# Working through nanobody mutations against a Luteimonas YCII-related protein

The starting design was a 114-residue nanobody (VHH) modeled against a YCII-related domain-containing protein from Luteimonas. All structures and binding outcomes here were computed, not measured.

Target sequence: MMSTIGMASLLFLVIYGPGPAWEPGKPTREQPLQQHGSYMLDLHEQGVMREAGGFVDADGGAAVIFAVDERQARSILDTDPAIERGVMSYTLRQWAPLDWTALGERRRARREQEAAGAEHPAPEPAPQD

Starting nanobody: QVQLVESGGGLVQAGGSLRLSCAASGSISFILSMGWYRQAPGKQRELVAAIILGVRTKYADSVKGRFTLSRDNAKNTVYLQMNSLKPEDTAVYYCNVKSRGDYWGQGTQVTVSS

Structure prediction before any mutation:
């Protein structure tokens, strides 16, 4: 797939649930969501949606999307036919996932540097918080 | 509900340039992407270039460095500047807008002769 260039993006968590037009007593797969599925495929193909899926143990699902700000994130979500028709609703949170692998590597490097310089006992590095 | 008006195709010699234009009109409250696809005879339609959410531009590898996609947000119009054209670029070029639906222009022929 082609690389995307020149966009600064934030990450947003989306939790989908039943909306006012959800058919009671029917699971997500039996709701009228064919156009929702097509829209989500478009988002994924365009590099806007990183991942998404239905909940195994509840109605609805979750997605991770890229947007430049919350206003754009809501515009993306409100364009979804399922949201427009009220079949689903959503909540939205901006989030900043940490790179725990990189944090661990930095802690290990600090510990190795402190051990290499230990004429005086070096303070043990604190866990990242 | 969305109409696309394409222009700018034609016949050009290899190494030449063309500029395609696509104006979108109608009920457009949100545009996920706007851009161009092309289809050569007997081949599948393929992405050429698209602007995503008005800010990110994607190009097919075969056109990078030769084609430039730009837009006029006020007019909902995209332009494809095609430089250093090759016979392999010969195709029908289709304007595409993705919104709540997926909209296509009628296509404009680009023919690049040796």
């Amino acid at each position: 797939m082609m690389s995307t260039i020149g966009m600064a993006s934030l990450l947003f968590l989306v939790i989908y649930g039943p909306g006012p037009a959800w058919e009671p007593g029917k699971p997500t797969r039996e709701q009228p969501l064919q156009q929702h599925g097509s829209y989500m495929l478009d988002l994924h193909e365009q590099g806007v949606m990183r991942e998404a899926g239905g909940f195994v143990d509840a109605d609805g699902g979750a997605a991770v999307i890229f947007a430049v700000d919350e206003r754009q994130a809501r515009s993306i979500l409100d364009t979804d036919p399922a949201i427009e028709r009220g079949v689903m609703s959503y909540t939205l949170r901006q989030w900043a996932p940490l790179d725990w692998t990189a944090l661990g590597e930095r802690r290990r490097a600090r510990r190795e540097q402190e051990a290499a310089g230990a004429e005086h006992p070096a303070p043990e590095p604190a866990p990242q918080d | 509900q969305v109409q696309l008006v394409e222009s700018g195709g034609g016949l050009v010699q290899a190494g030449g340039s063309l500029r395609l234009s696509c104006a979108a009109s109608g009920s457009i409250s949100f545009i996920l992407s706007m851009g161009w696809y092309r289809q050569a005879p007997g081949k599948q339609r393929e992405l050429v270039a698209a602007i995503i959410l008005g800010v990110r531009t994607k190009y097919a590898d075969s056109v990078k460095g030769r084609f430039t996609l730009s837009r006029d947000n006020a007019k909902n119009t995209v332009y494809l500047q095609m430089n250093s054209l090759k016979p392999e670029d010969t195709a029908v070029y289709y304007c595409n807008v993705k919104s709540r639906g997926d909209y296509w222009g009628q296509g404009t022929q680009v023919t690049v002769s040796s």

Numbering is sequential along each chain, with no antibody scheme. The nanobody sat mainly across two helical stretches of the target. In CDR1, F30 rested on target S75, I76 and T79, and L32 on D42, L43 and Q46. In CDR2, I52 met target Q46, L53 lay against V48, Q72 and I76, and R56 and K58 hydrogen-bonded to the target backbone. R100 in CDR3 formed a salt bridge with target E84.

Each mutant was compared with the parent, meaning the best design up to that point. Mutated positions always belong to the nanobody.

## L32F+S99T

What L32F+S99T did to predicted binding was weaken it. L32 had fitted against target D42, L43 and Q46, while S99 only grazed Y39 and T79. The mutant had no reliable pose. A phenyl ring may have been too bulky at 32, but the threonine could also have contributed.

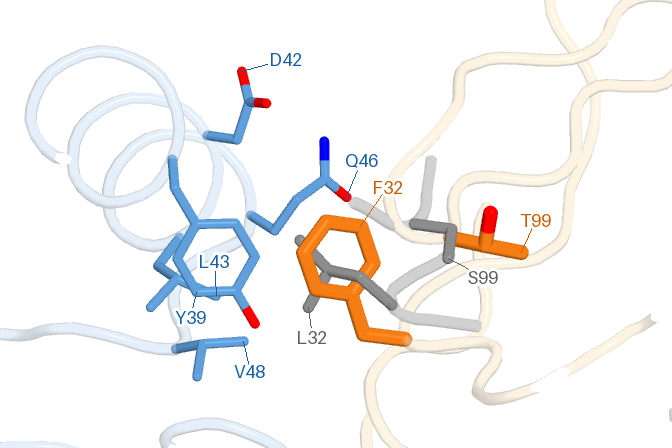
L32F+S99T near target Y39, D42, L43 and Q46, with old side chains gray, new ones orange and target residues blue. The close-ups each come from a single predicted structure, whose polar contacts are dashed; some don't hold up in repeat predictions, and the text doesn't count them.

## S99Y+R100I

Under S99Y+R100I, the computed affinity moved downward. Isoleucine could not replace the charge pairing between R100 and target E84, and tyrosine added considerable bulk next door. Without a trustworthy pose, either explanation remained possible.

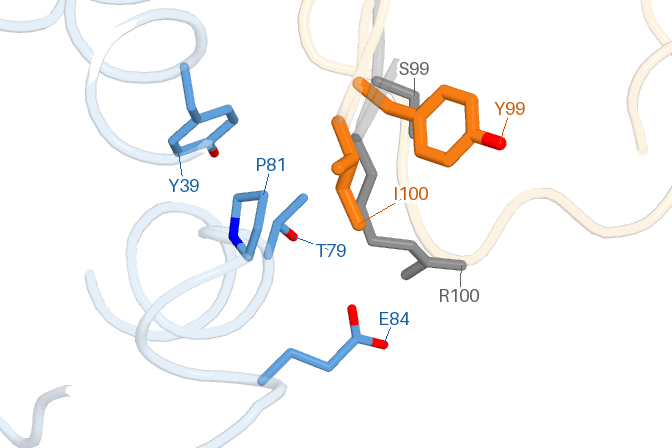
S99Y+R100I overlaid on the parent's pose, near target Y39, T79 and E84.

## S33Y

Relative to the parent, S33Y made the modeled interaction weaker. The CDR1 serine had only brushed target Q46, yet replacing it was enough to leave the pose uncertain. My reading is that there was little room for a ring.

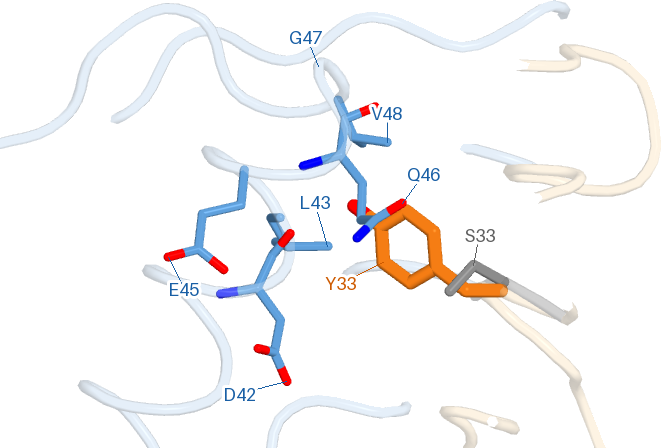
S33Y overlaid on the parent's pose, near target D42, E45 and Q46.

## L32S+Y59F

After L32S+Y59F, the predicted affinity was lower, with no dependable pose. Small, polar serine would give up the leucine's cover over target D42, L43 and Q46. That seemed the likelier cause, since Y59 in CDR2 hardly reached target M2.

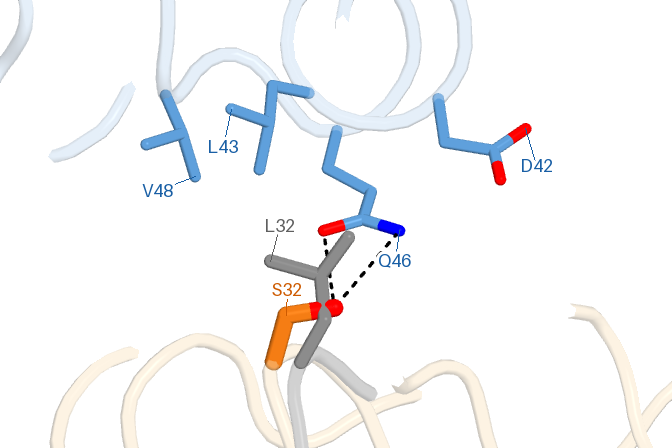
L32S beside target D42, L43, Q46 and V48.

## K58Y+S99D

K58Y+S99D weakened predicted binding. It removed the lysine that hydrogen-bonded to the backbone of target E45 and put a negative charge near a fairly acidic surface. Both could plausibly hurt, and the mutant's placement was too uncertain to tell them apart.

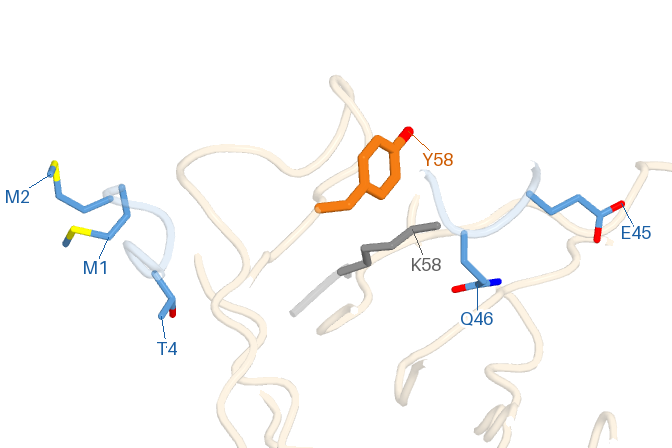
K58Y beside target M2, T4, E45 and Q46.

## R56T+Y59F

Under R56T+Y59F, the computed affinity hardly moved, and the starting design remained the parent. R56 had touched target T4 and hydrogen-bonded to the Q46 backbone, whereas neither new residue held a consistent contact. Apparently the arginine's contacts were dispensable.

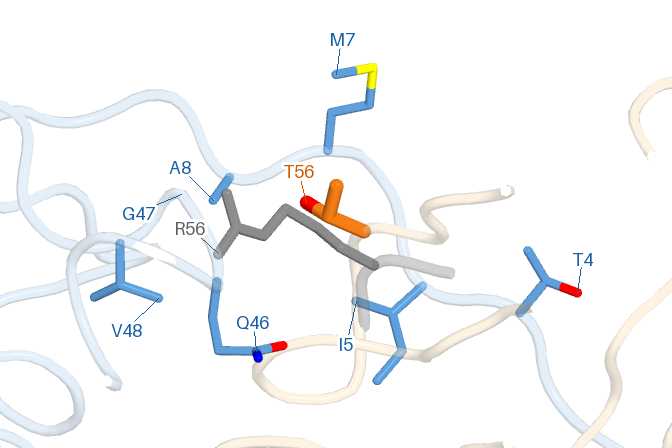
R56T beside target T4, I5, Q46 and G47.

## S29P+S33G

Compared with the parent, S29P+S33G made the predicted interaction weaker and left no convincing pose. S29 had no lasting target contact and S33 only a marginal one with Q46, so contacts explained little. Proline restricts a backbone and glycine loosens it, so CDR1 may have changed shape.

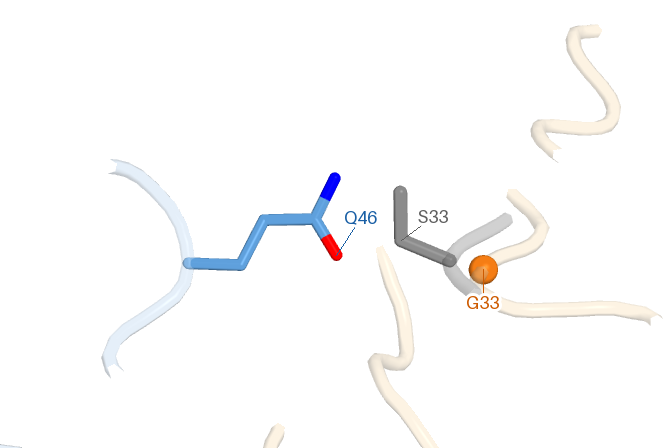
S33G beside target Q46.

## L53G+Y59F

After L53G+Y59F, the modeled affinity was lower and the pose unreliable. Glycine removed the side chain that had lain against target V48, Q72 and I76. Since Y59F had been tolerated alongside R56T, I suspected the loss of this largely hydrophobic contact.

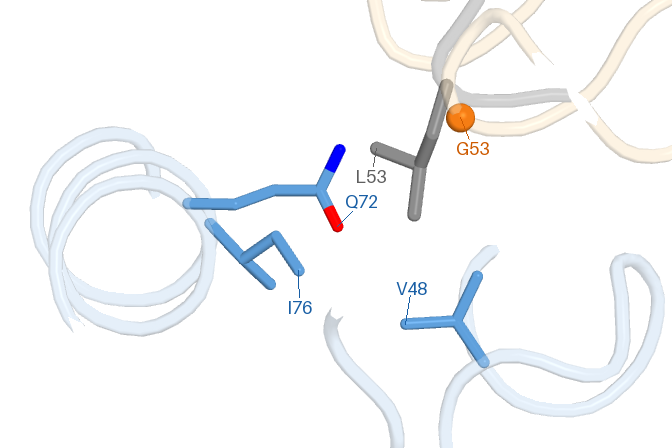
L53G overlaid on the parent's pose, near target V48, Q72 and I76.

## K98R+D102N

What K98R+D102N did to predicted binding was strengthen it, and this mutant became the parent. In CDR3, K98 had just skimmed target Q46. R98 settled against it and formed salt bridges with D42 and E45, as arginine's broad guanidinium group is well suited to do. Position 102 had no persistent contact before or after, though removing its negative charge may also have helped near those acids.

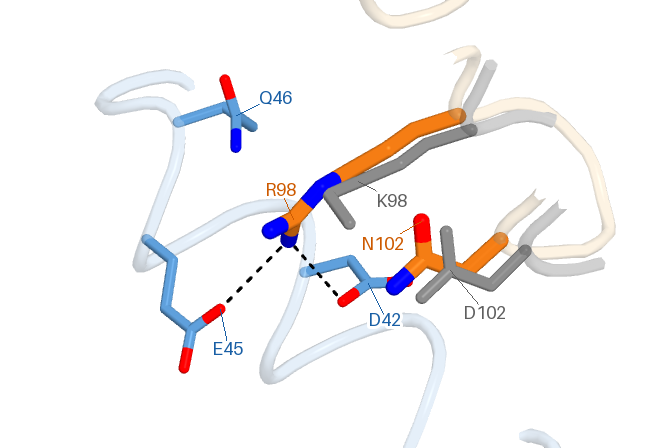
K98R+D102N beside target D42, E45 and Q46.

## S33N+L53V

Under S33N+L53V, the predicted affinity fell sharply, and no clear pose emerged. Valine kept position 53 hydrophobic but shortened its reach toward target V48, Q72 and I76, while asparagine enlarged the residue beside Q46. Either could have spoiled the fit.

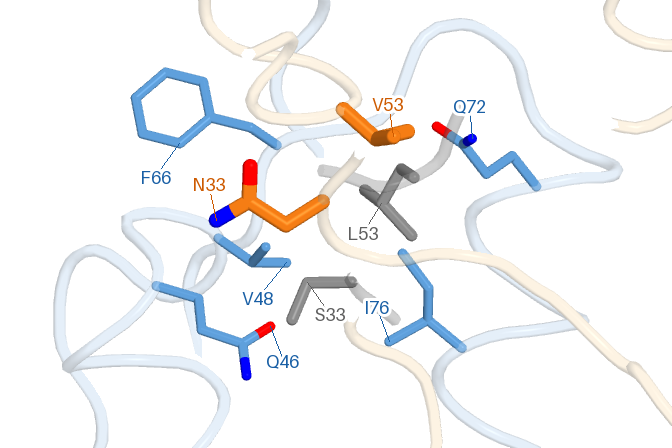
S33N+L53V beside target Q46, V48, Q72 and I76.

## R98S+R100V

Relative to the parent, R98S+R100V made the computed interaction much weaker. Both CDR3 arginines went at once, along with the charges that had paired with target D42, E45 and E84. That probably explained why the mutant could not be placed with confidence.

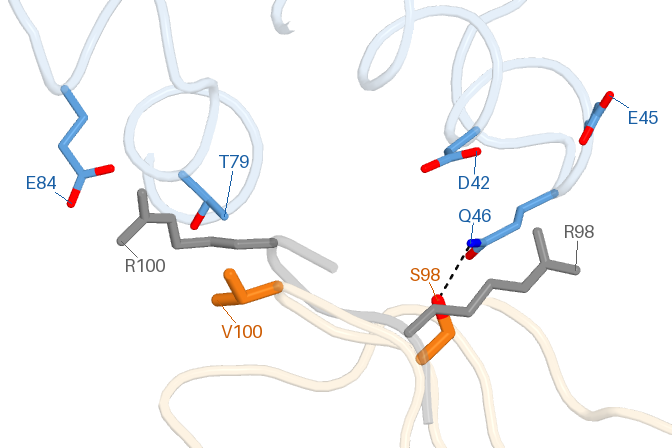
R98S+R100V beside target D42, E45, T79 and E84.

## L53A

After L53A, the expected affinity was far lower and the pose uncertain. This mutation isolated position 53, where glycine and valine had also appeared in weaker mutants. The patch formed by target V48, Q72 and I76 seemed to need leucine's full length.

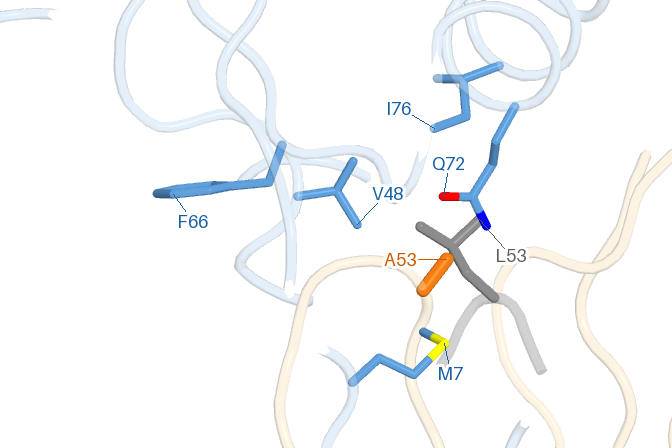
L53A beside target V48, F66, Q72 and I76.

## R56F+Y59H

R56F+Y59H strengthened predicted binding greatly, and both mutations were carried forward. In this parent, R56 had hydrogen-bonded to the backbone of target G47. F56 instead nestled against I5, A8 and V68, a nonpolar patch suited to an aromatic ring. Elsewhere, S33 closed in on target Q46 and K58 lost contact with M2. H59 made no stable contact, so F56 was the likelier source of the gain, although it was never tested alone.

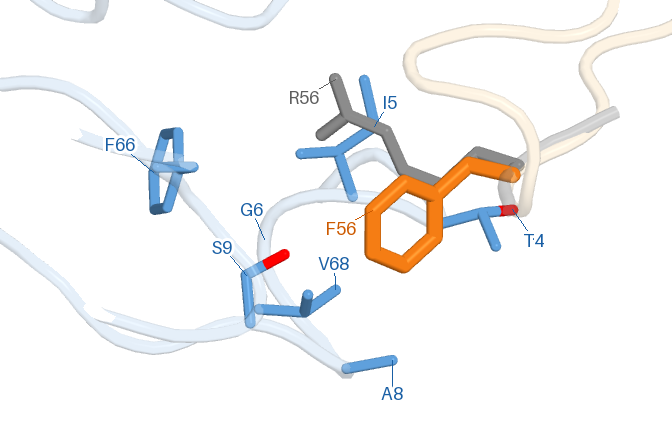
R56F beside target I5, A8, F66 and V68.

## F30I+F56L

Under F30I+F56L, the modeled affinity dropped steeply. I30 kept the same target neighbors, S75, I76 and T79, but L56 touched T4 and I5 and no longer reached A8 or V68. Binder L53 and V55 picked up target I5 and V68 respectively, while L32 lost D42, Q46 and V48. The smaller side chains may have shifted how the loops sat, though neither could be blamed alone.

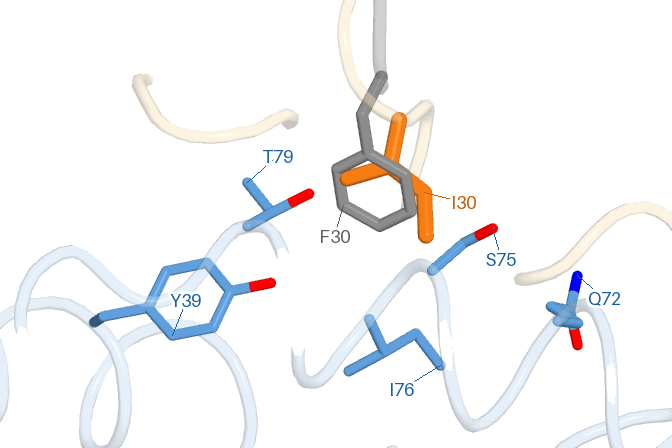
F30I beside target S75, I76 and T79.

## G101Y

Relative to the parent, G101Y made the predicted interaction stronger, so it was kept. The CDR3 glycine had made no regular contact, whereas tyrosine leaned on target Q35 and hydrogen-bonded to R85. A ring with a polar tip seemed to suit this edge of the site, even though R100 lost its salt bridge with target E84.

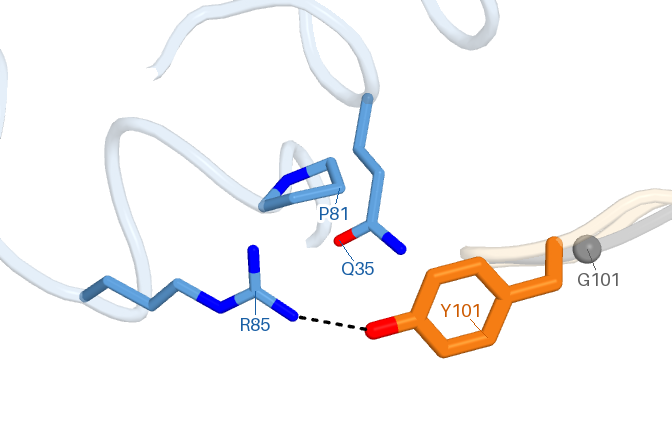
G101Y beside target Q35, P81 and R85.

## R100V

After R100V, the computed affinity was much lower. Even without the salt bridge, R100 had hydrogen-bonded to the backbone of target T79 and stretched along T79, P81 and E84. Valine retained only the side-chain contact with T79. F56 gained target S9, but R98 lost its close fit against D42 and Y101 its hydrogen bond to R85. The arginine's length and hydrogen bonding probably supported the neighboring CDR3 contacts.

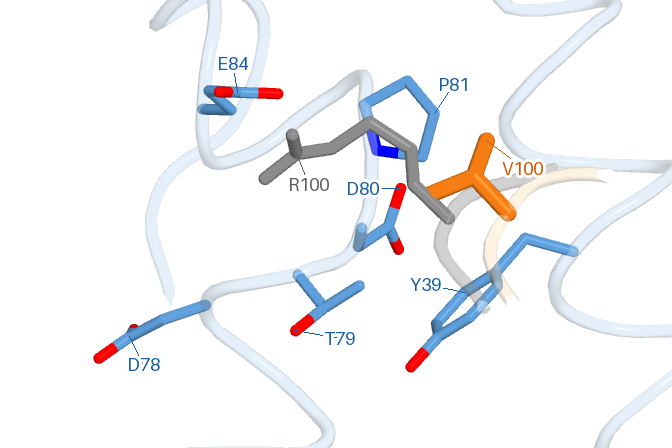
R100V beside target T79, P81 and E84.

## The resulting design and the target's preferences

The best design overall was the G101Y mutant, carrying R56F+Y59H+K98R+G101Y+D102N. It was predicted to bind far better than the start, with a confidently modeled interface.

Final nanobody: QVQLVESGGGLVQAGGSLRLSCAASGSISFILSMGWYRQAPGKQRELVAAIILGVFTKHADSVKGRFTLSRDNAKNTVYLQMNSLKPEDTAVYYCNVRSRYNYWGQGTQVTVSS

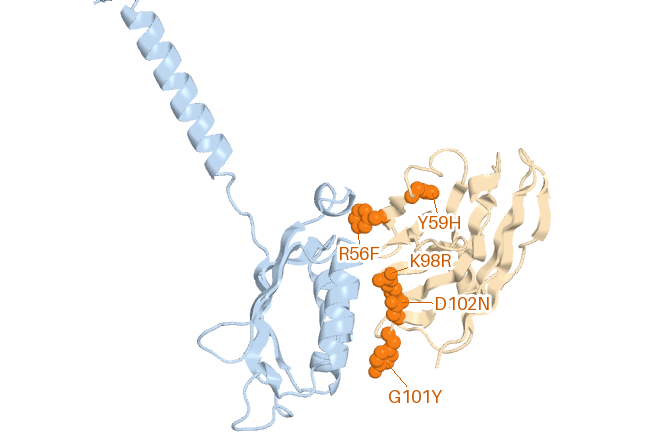
The whole final complex, with the target pale blue, the nanobody pale orange and side chains that differ from the start as orange spheres.

The predictions favored substantial hydrophobic side chains in CDR1 and CDR2: F30 over target S75, I76 and T79, L32 around L43 and V48, L53 against V48, Q72 and I76, and F56 on I5, A8 and V68. Target Q46 was a hub, touched by L32, I52 and R98 and hydrogen-bonded by the small S33.

On the polar side, they favored R98 facing target D42 and E45, K58 at the E45 backbone, R100 along T79, P81 and E84, and Y101 reaching Q35 and R85. N102 ended up against target D42, but neither it nor H59 was shown to help on its own.

The clearest things to avoid, judging by single mutations, were cutting back L53 or R100 and putting a bulky ring at 33. The predictions also disfavored replacing L32, K58 or S99 and shrinking F30 or F56, though that evidence came only from double mutants.